# Mutating a minibinder against a DUF4224 protein

The surface our binder covered was a largely greasy stretch of helix and loop, with charged side chains along its rim. It belonged to a bacterial DUF4224 domain-containing protein.

The target sequence: MTAIFELPLPSETLNPDEIVEITGAKTCDGQRSWLDTNRWKYHTNRAGRPIVGRMYARLKLAGIDASTLAPQGWTPDFSGIR

The starting minibinder, 70 residues long: SNPIDAFFATLSPHEIEEAVDTLGDMYREEKRAGSPAAYYLRDVLERLRNQARRIGLYLAVERIDRILNQ

Predicted structure:
Amino acid sequence: MTAIFELPLPSETLNPDEIVEITGAKTCDGQRSWLDTNRWKYHTNRAGRPIVGRMYARLKLAGIDASTLAPQGWTPDFSGIR
Amino acid sequence: SNPIDAFFATLSPHEIEEAVDTLGDMYREEKRAGSPAAYYLRDVLERLRNQARRIGLYLAVERIDRILNQ
Repeated sequence: MTAIFELPLPSETLNPDEIVEITGAKTCDGQRSWLDTNRWKYHTNRAGRPIVGRMYARLKLAGIDASTLAPQGWTPDFSGIR
Repeated sequence: SNPIDAFFATLSPHEIEEAVDTLGDMYREEKRAGSPAAYYLRDVLERLRNQARRIGLYLAVERIDRILNQ
């Protein structure tokens, strides 16, 4: 009974397996490269692992993407990624 | 049917609150930068507010109003 009313909150950041699923890369370098190319915001921890917000990822995957407002001569543009 | 509205309709109350936090941070960042993305994010937040209102999350509505009026 009590457990039904104490639902666990999901982690605020994506798990490593979720980052592999989204990026298709198992290495941190490959993951960061994909995130950079696709204009995702993320932080990098000391080990080089990308840290991505869970709700941010869901919004982005749902097509809610602020970077799509700029006129797109579509090329990888690393100037918009910091 | 707007895909943004469709996505928000799938969110639980807790997920709505997380979306308010996430989009609010994005909006403030783009607005501070003078980016045209701020206008897009305002529209997105207004759609989230509509969903929050529809399901009775009135504190979330108030939080979105504060974000948009800053």

None of these binders was made or assayed, so every structure and every effect on binding is a prediction.

Let's begin with how the two chains met. On binder helix 1, F7 lay against target R58, L59, A62 and I64, while I4 and F8 also touched target I64. Helix 2 covered target M55, Y56 and L59, with salt bridges from E15 to target R58 and from E29 and E30 to target K41. On helix 3, Y40 rested against target I64, A66 and L69 and hydrogen-bonded to the backbone of target D65. Each mutant was made from, and compared with, the best design so far, which I'll call the parent.

1. We start with F8Y and Y40W, which greatly reduced predicted binding. Binder F8 and Y40 had both leaned on target I64, and the mutant could not be placed reliably. An added hydroxyl or a bulkier ring may have fitted poorly there, but the two effects could not be separated.

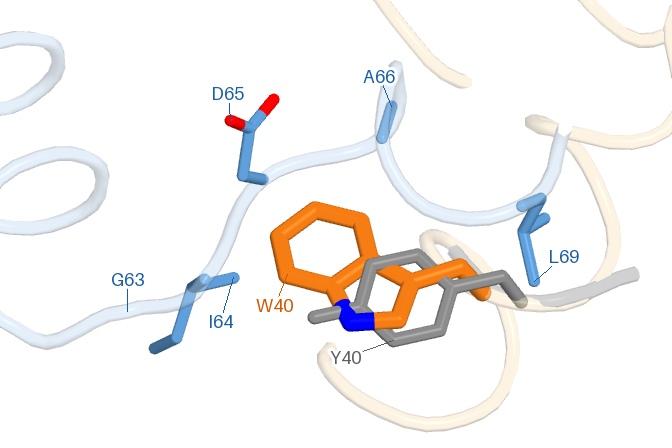
Y40W overlaid on the parent's pose near target I64, D65, A66 and L69, with the old side chain gray, the new one orange and target residues blue. Only one of the repeated predictions is pictured each time, with dashes for its possible hydrogen bonds; the description keeps to bonds found in a majority of the models.

2. With I4Y and F8H, the modelled interaction got much weaker. Both original side chains had made nonpolar contact with target I64, and no dependable pose emerged without them. Their more polar replacements were perhaps poor partners for an isoleucine.

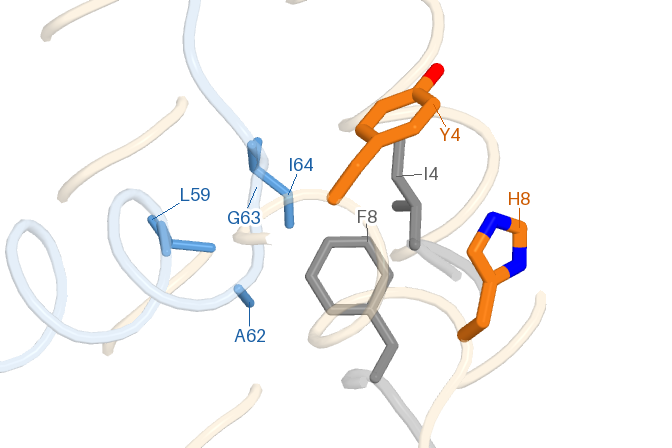
I4Y and F8H overlaid on the parent's pose beside target L59, A62 and I64.

3. H14R and E29D left predicted binding essentially unchanged. Binder R14 reached target L9, which the histidine had only grazed, and P36 picked up target W74, but the shorter D29 lost the salt bridge to target K41. Gains and losses may have cancelled, and the parent stayed.

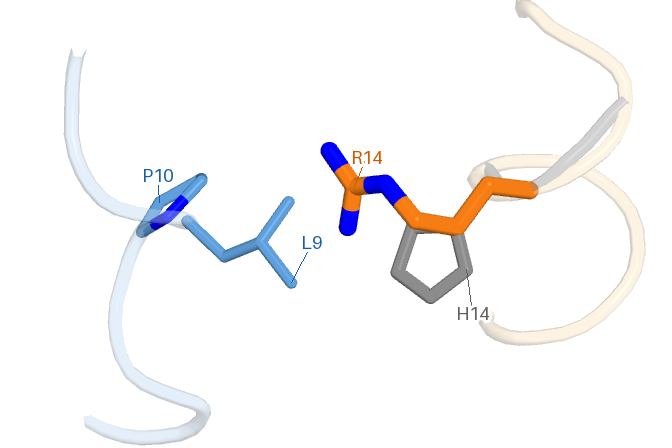
H14R near target L9 and P10, with the parent overlaid on the new pose.

4. The calculation strongly disfavored F7M, P36L and V44D together. Binder F7 and V44 had shared target I64, while P36 had only brushed target L69. The mutant had no trustworthy pose; losing the ring and putting a charge against a greasy residue were both plausible causes.

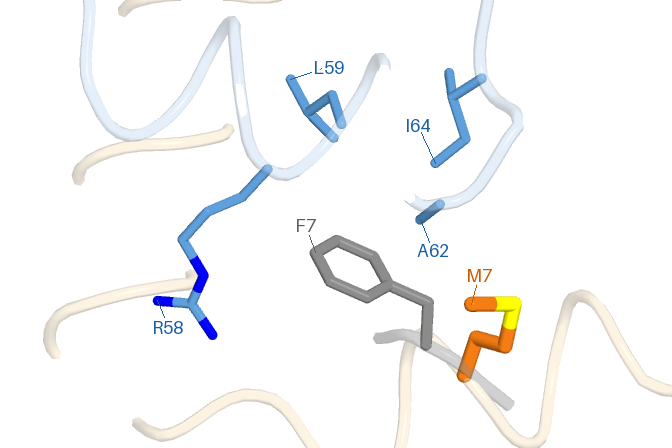
F7M overlaid on the parent's pose among target R58, L59, A62 and I64.

5. E30D with Y40K was predicted to diminish binding. Binder D30 lost the salt bridge to target K41, and K40 kept neither the tyrosine's packing nor its hydrogen bond. The binder shifted, and its L41 came away from target A66. A flexible lysine was probably a poor substitute for a flat ring, though the shortened acid may also have mattered.

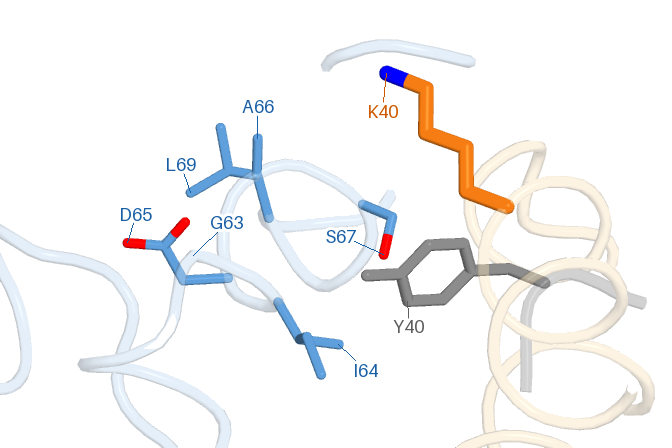
Y40K beside target I64, D65, A66 and L69.

6. Next came E29D and L41Y, and predicted binding improved. Binder Y41 kept the leucine's contact with target A66 and added a hydrogen bond to its backbone, something a leucine side chain cannot do. This time D29 held the salt bridge to target K41, while E30 lost its own. Since E29D had brought no gain in mutant 3, the tyrosine seemed the likelier cause, though it was never tried alone. Both mutations passed into the new parent.

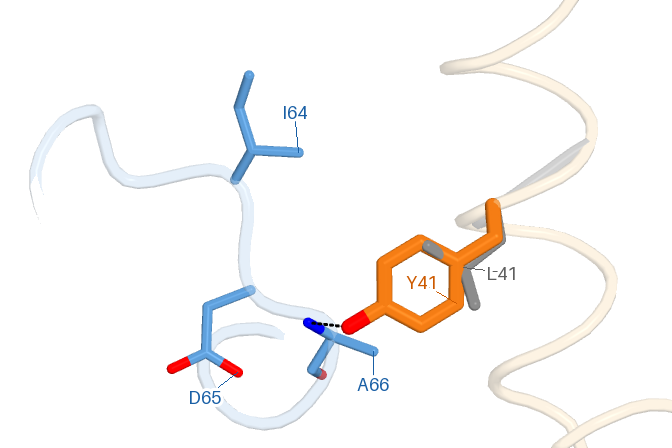
L41Y near target I64, D65 and A66, with the parent overlaid on the new pose.

7. The mutant carrying I4A, A37G and L68I was superior by the score. Binder A4 still touched target I64, position 37 still only skimmed target A66, and position 68 stayed off the interface. Binder F7, however, gained target M55. Smaller side chains may have let the binder settle a little differently, but the contacts singled out no one mutation. All three were carried forward.

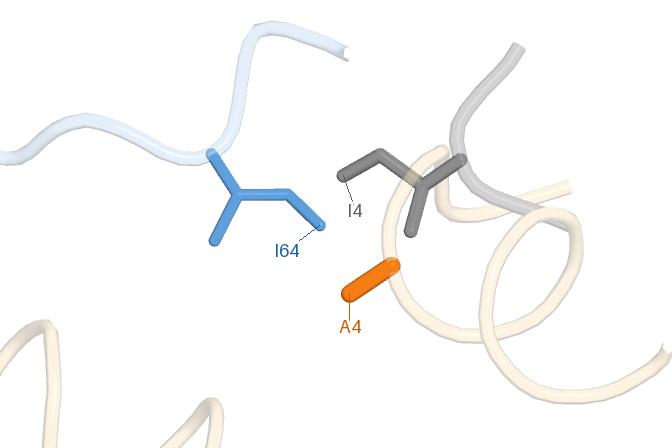
I4A next to target I64.

8. F7L and Y40K made the modelled interaction weaker. Binder L7 kept target R58 and L59 but lost M55, A62 and I64, while K40 retained only target L69 and gave up the backbone hydrogen bond. New contacts from binder F8, L11 and Y41 apparently could not make up for the two missing rings.

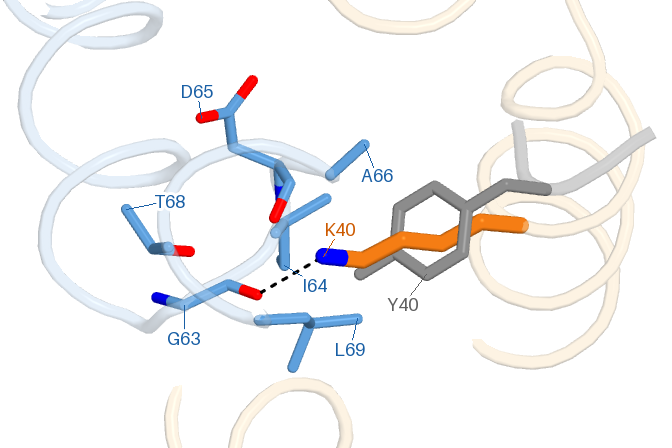
Y40K alongside target I64, D65, A66 and L69.

9. After H14R and K31R, predicted binding was about the same. Neither position had held a lasting contact, and now R14 merely brushed target L9 and P10 while R31 stayed clear. The mutations were not kept.

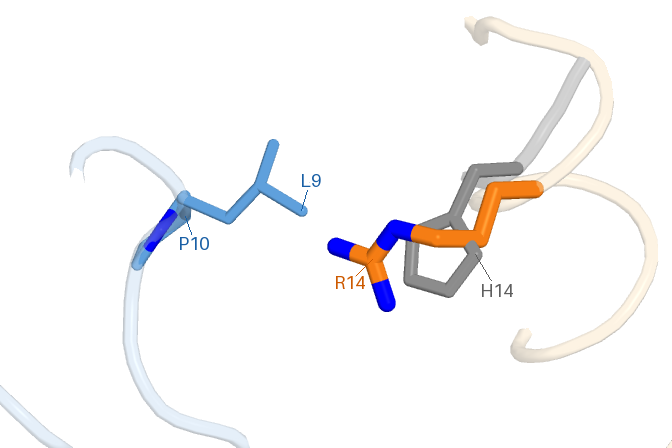
H14R beside target L9 and P10.

10. Pairing F7L with F8Y reduced predicted binding sharply. Binder F7 had spanned the patch from target M55 to I64, with F8 just grazing target L59, and the mutant found no reliable placement. F7L had still allowed a pose in mutant 8, so the hydroxyl at position 8 may have added to the damage.

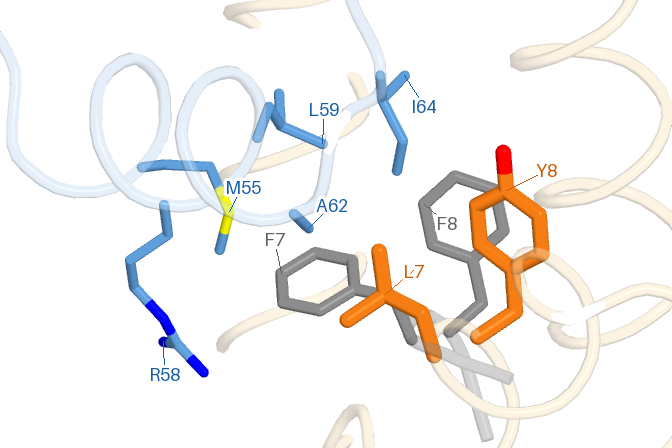
F7L and F8Y overlaid on the parent's pose near target M55, R58, L59, A62 and I64.

11. The binder mutations E46L, I64V and R66E were neither favored nor disfavored by the calculation. These positions on helices 3 and 4 had no persistent target contact before or after, which probably explained why even a charge reversal passed unnoticed. The parent remained.

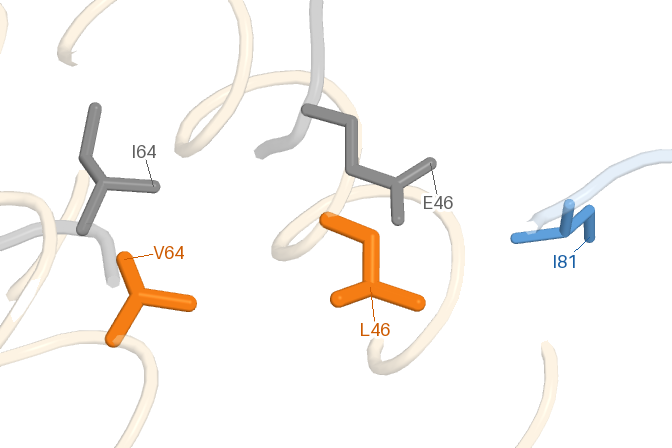
Binder mutations E46L and I64V, with target I81.

12. F7Y, P36K and Y41F gave a mutant far inferior by the score. Binder Y7 hydrogen-bonded to target R58 but lost M55, and K36 found target W74. Binder F41 still touched target A66 but lost the backbone hydrogen bond and its contact with target D65. One hydroxyl had been added at a greasy patch and another removed from a polar partner; either could have been costly.

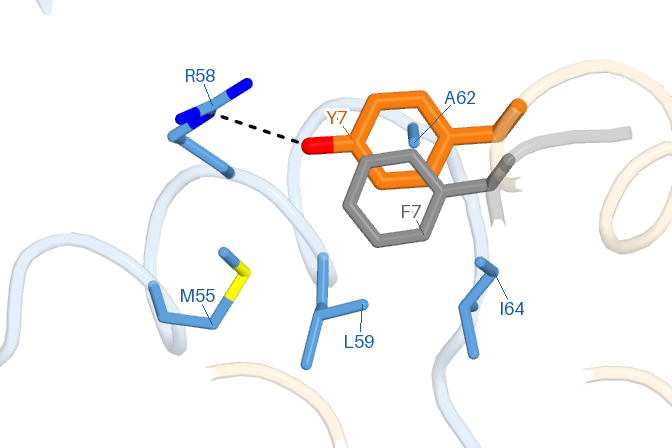
F7Y among target M55, R58, L59, A62 and I64.

13. Predicted binding held level with E17H and L59R in the binder. Neither the old nor the new side chains engaged the target, so there was presumably little to gain or lose, and neither mutation was retained.

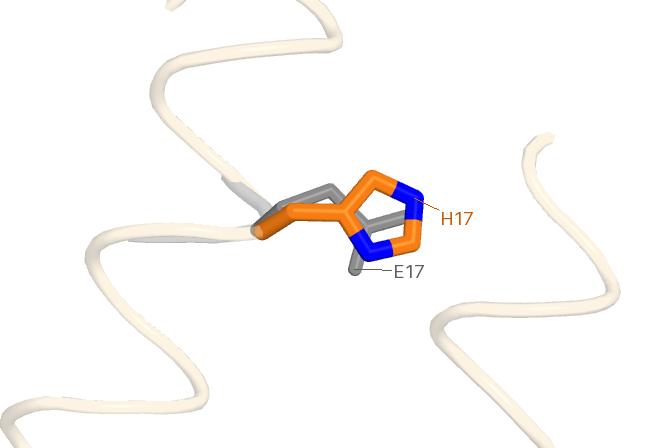
E17H, with no target residue near enough to draw.

14. F7H, M26L and Y40R were predicted to diminish binding greatly. Binder H7 held only target A62 and I64, and R40 only target A66. Binder L26 kept target Y56 and added K41, but the pose moved and D29 lost its salt bridge. Making both aromatic positions more polar likely suited this surface badly.

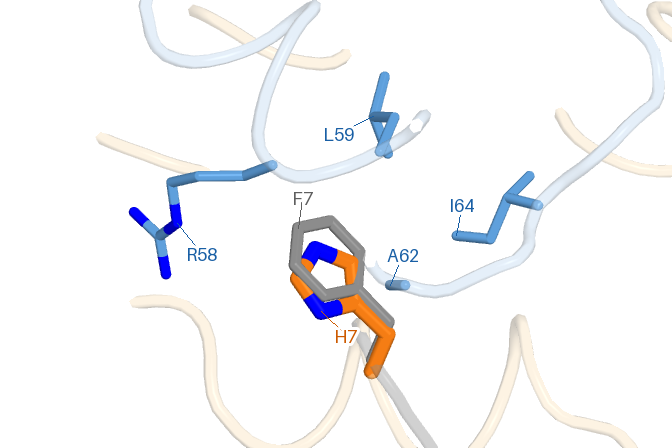
F7H near target R58, L59, A62 and I64, with the parent overlaid on the new pose.

15. The modelled interaction became far weaker with E15K, E18M and Y40R. Binder K15 touched target M55 in place of the salt bridge to target R58, and R40 made only glancing contacts. Binder M18 lay against target E12, removing a close pairing of like charges, but any benefit was evidently outweighed. The binder moved, and both A4 and F7 left target I64.

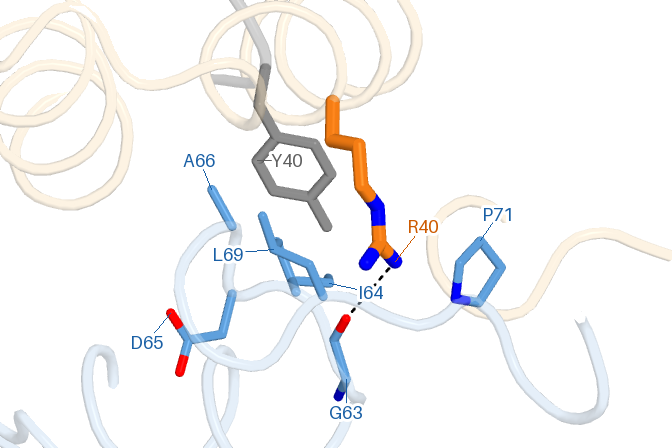
Y40R near target G63, D65, L69 and P71.

16. F7A, L11H and E30L were heavily disfavored by the calculation. In the parent, L11 had scarcely reached target R58 and E30 had no stable partner, whereas F7 was broadly engaged. Removing that ring was the simplest explanation, although there was no credible pose to inspect.

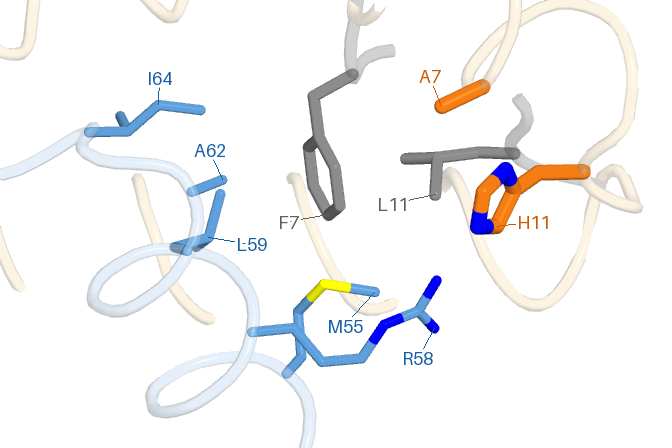
F7A and L11H overlaid on the parent's pose beside target M55, R58, L59, A62 and I64.

17. With P3Q and Y40W, predicted binding was much reduced. Binder Q3 lost the proline's faint contact with target A62. Binder W40 kept target A66 but traded I64, D65 and L69 for Y56, L59 and K60, losing the hydrogen bond. In the shifted pose, binder E30 regained its salt bridge, but F7 left target M55 and I64. Being aromatic was apparently not enough at position 40.

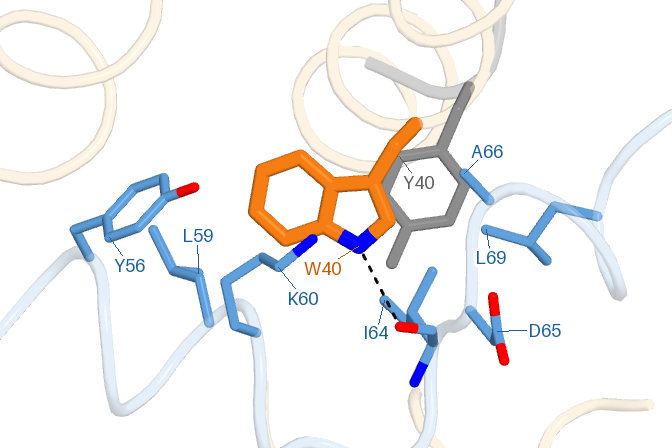
Y40W among target Y56, L59, K60 and A66, with the parent overlaid on the new pose.

18. E46L and R66E left the modelled interaction about as strong as before. As in mutant 11, neither binder position made lasting contact with the target, and the parent stood.

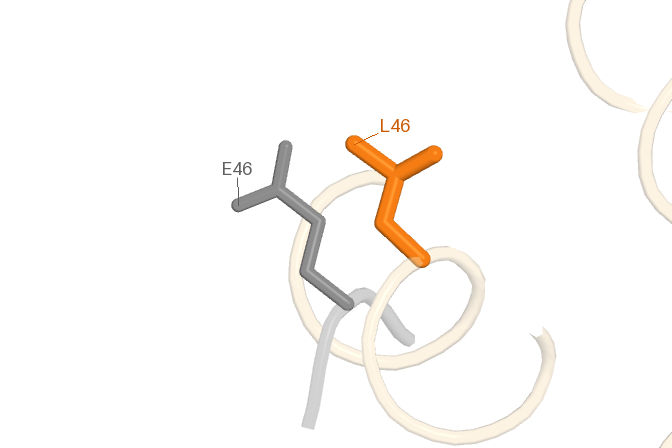
E46L, with no target residue within drawing range.

19. Binder mutations Y27F and L59R produced no appreciable change in predicted binding. Both sites lay outside the interface before and after, probably why a lost hydroxyl and an added charge were tolerated. Neither was adopted.

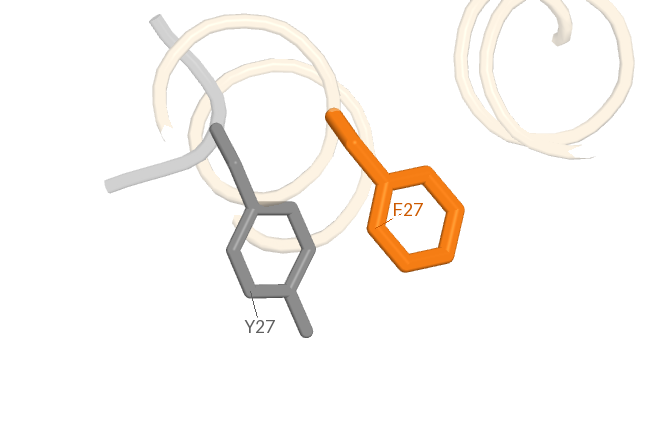
Y27F, with no target residue close enough to show.

The best design overall was therefore mutant 7, which differed from the start by I4A, E29D, A37G, L41Y and L68I. Its predicted binding was improved over the starting design, and its interface was modelled with confidence.

Its sequence: SNPADAFFATLSPHEIEEAVDTLGDMYRDEKRAGSPGAYYYRDVLERLRNQARRIGLYLAVERIDRIINQ

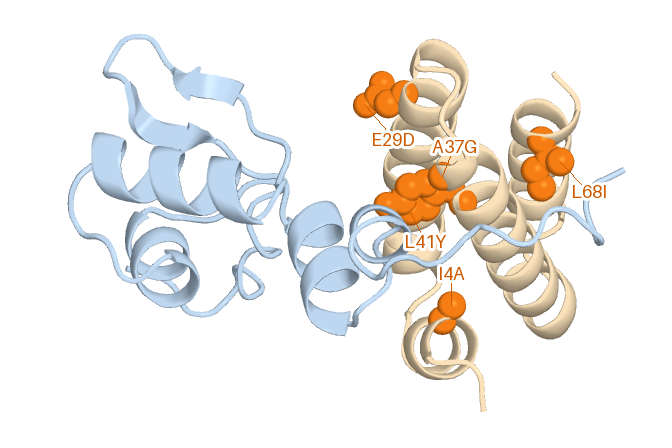
The whole final complex, with the target pale blue, the binder pale orange and side chains that differ from the start as orange spheres.

So what did this target want? Bearing in mind that mutations always came in groups, the predictions favored two aromatic anchors on the binder: a phenylalanine at position 7, spread over target M55, R58, L59, A62 and I64, and a tyrosine at 40, lying along target I64 to L69 and hydrogen-bonding to the D65 backbone. They also appeared to favor a second tyrosine at 41, able to reach the backbone of target A66.

Around those rings, the favored design covered target M55, Y56 and L59 with A19, T22, L23 and M26, and met target I64 with nonpolar side chains at 4 and 44, alanine being enough at 4. At the rim, acidic binder residues at 15 and 29 paired with target R58 and K41.

As for what to avoid, the predictions went against every mutant that replaced binder F7, F8 or Y40, even with another aromatic residue, and against those that included a charge at 44, a reversed charge at 15 or loss of the hydroxyl at 41. Mutants altered only away from the interface made little computed difference. What the predictions favored was well-fitted rings on the greasy patch, hydroxyls where the target's backbone could meet them, and complementary charges at the edge.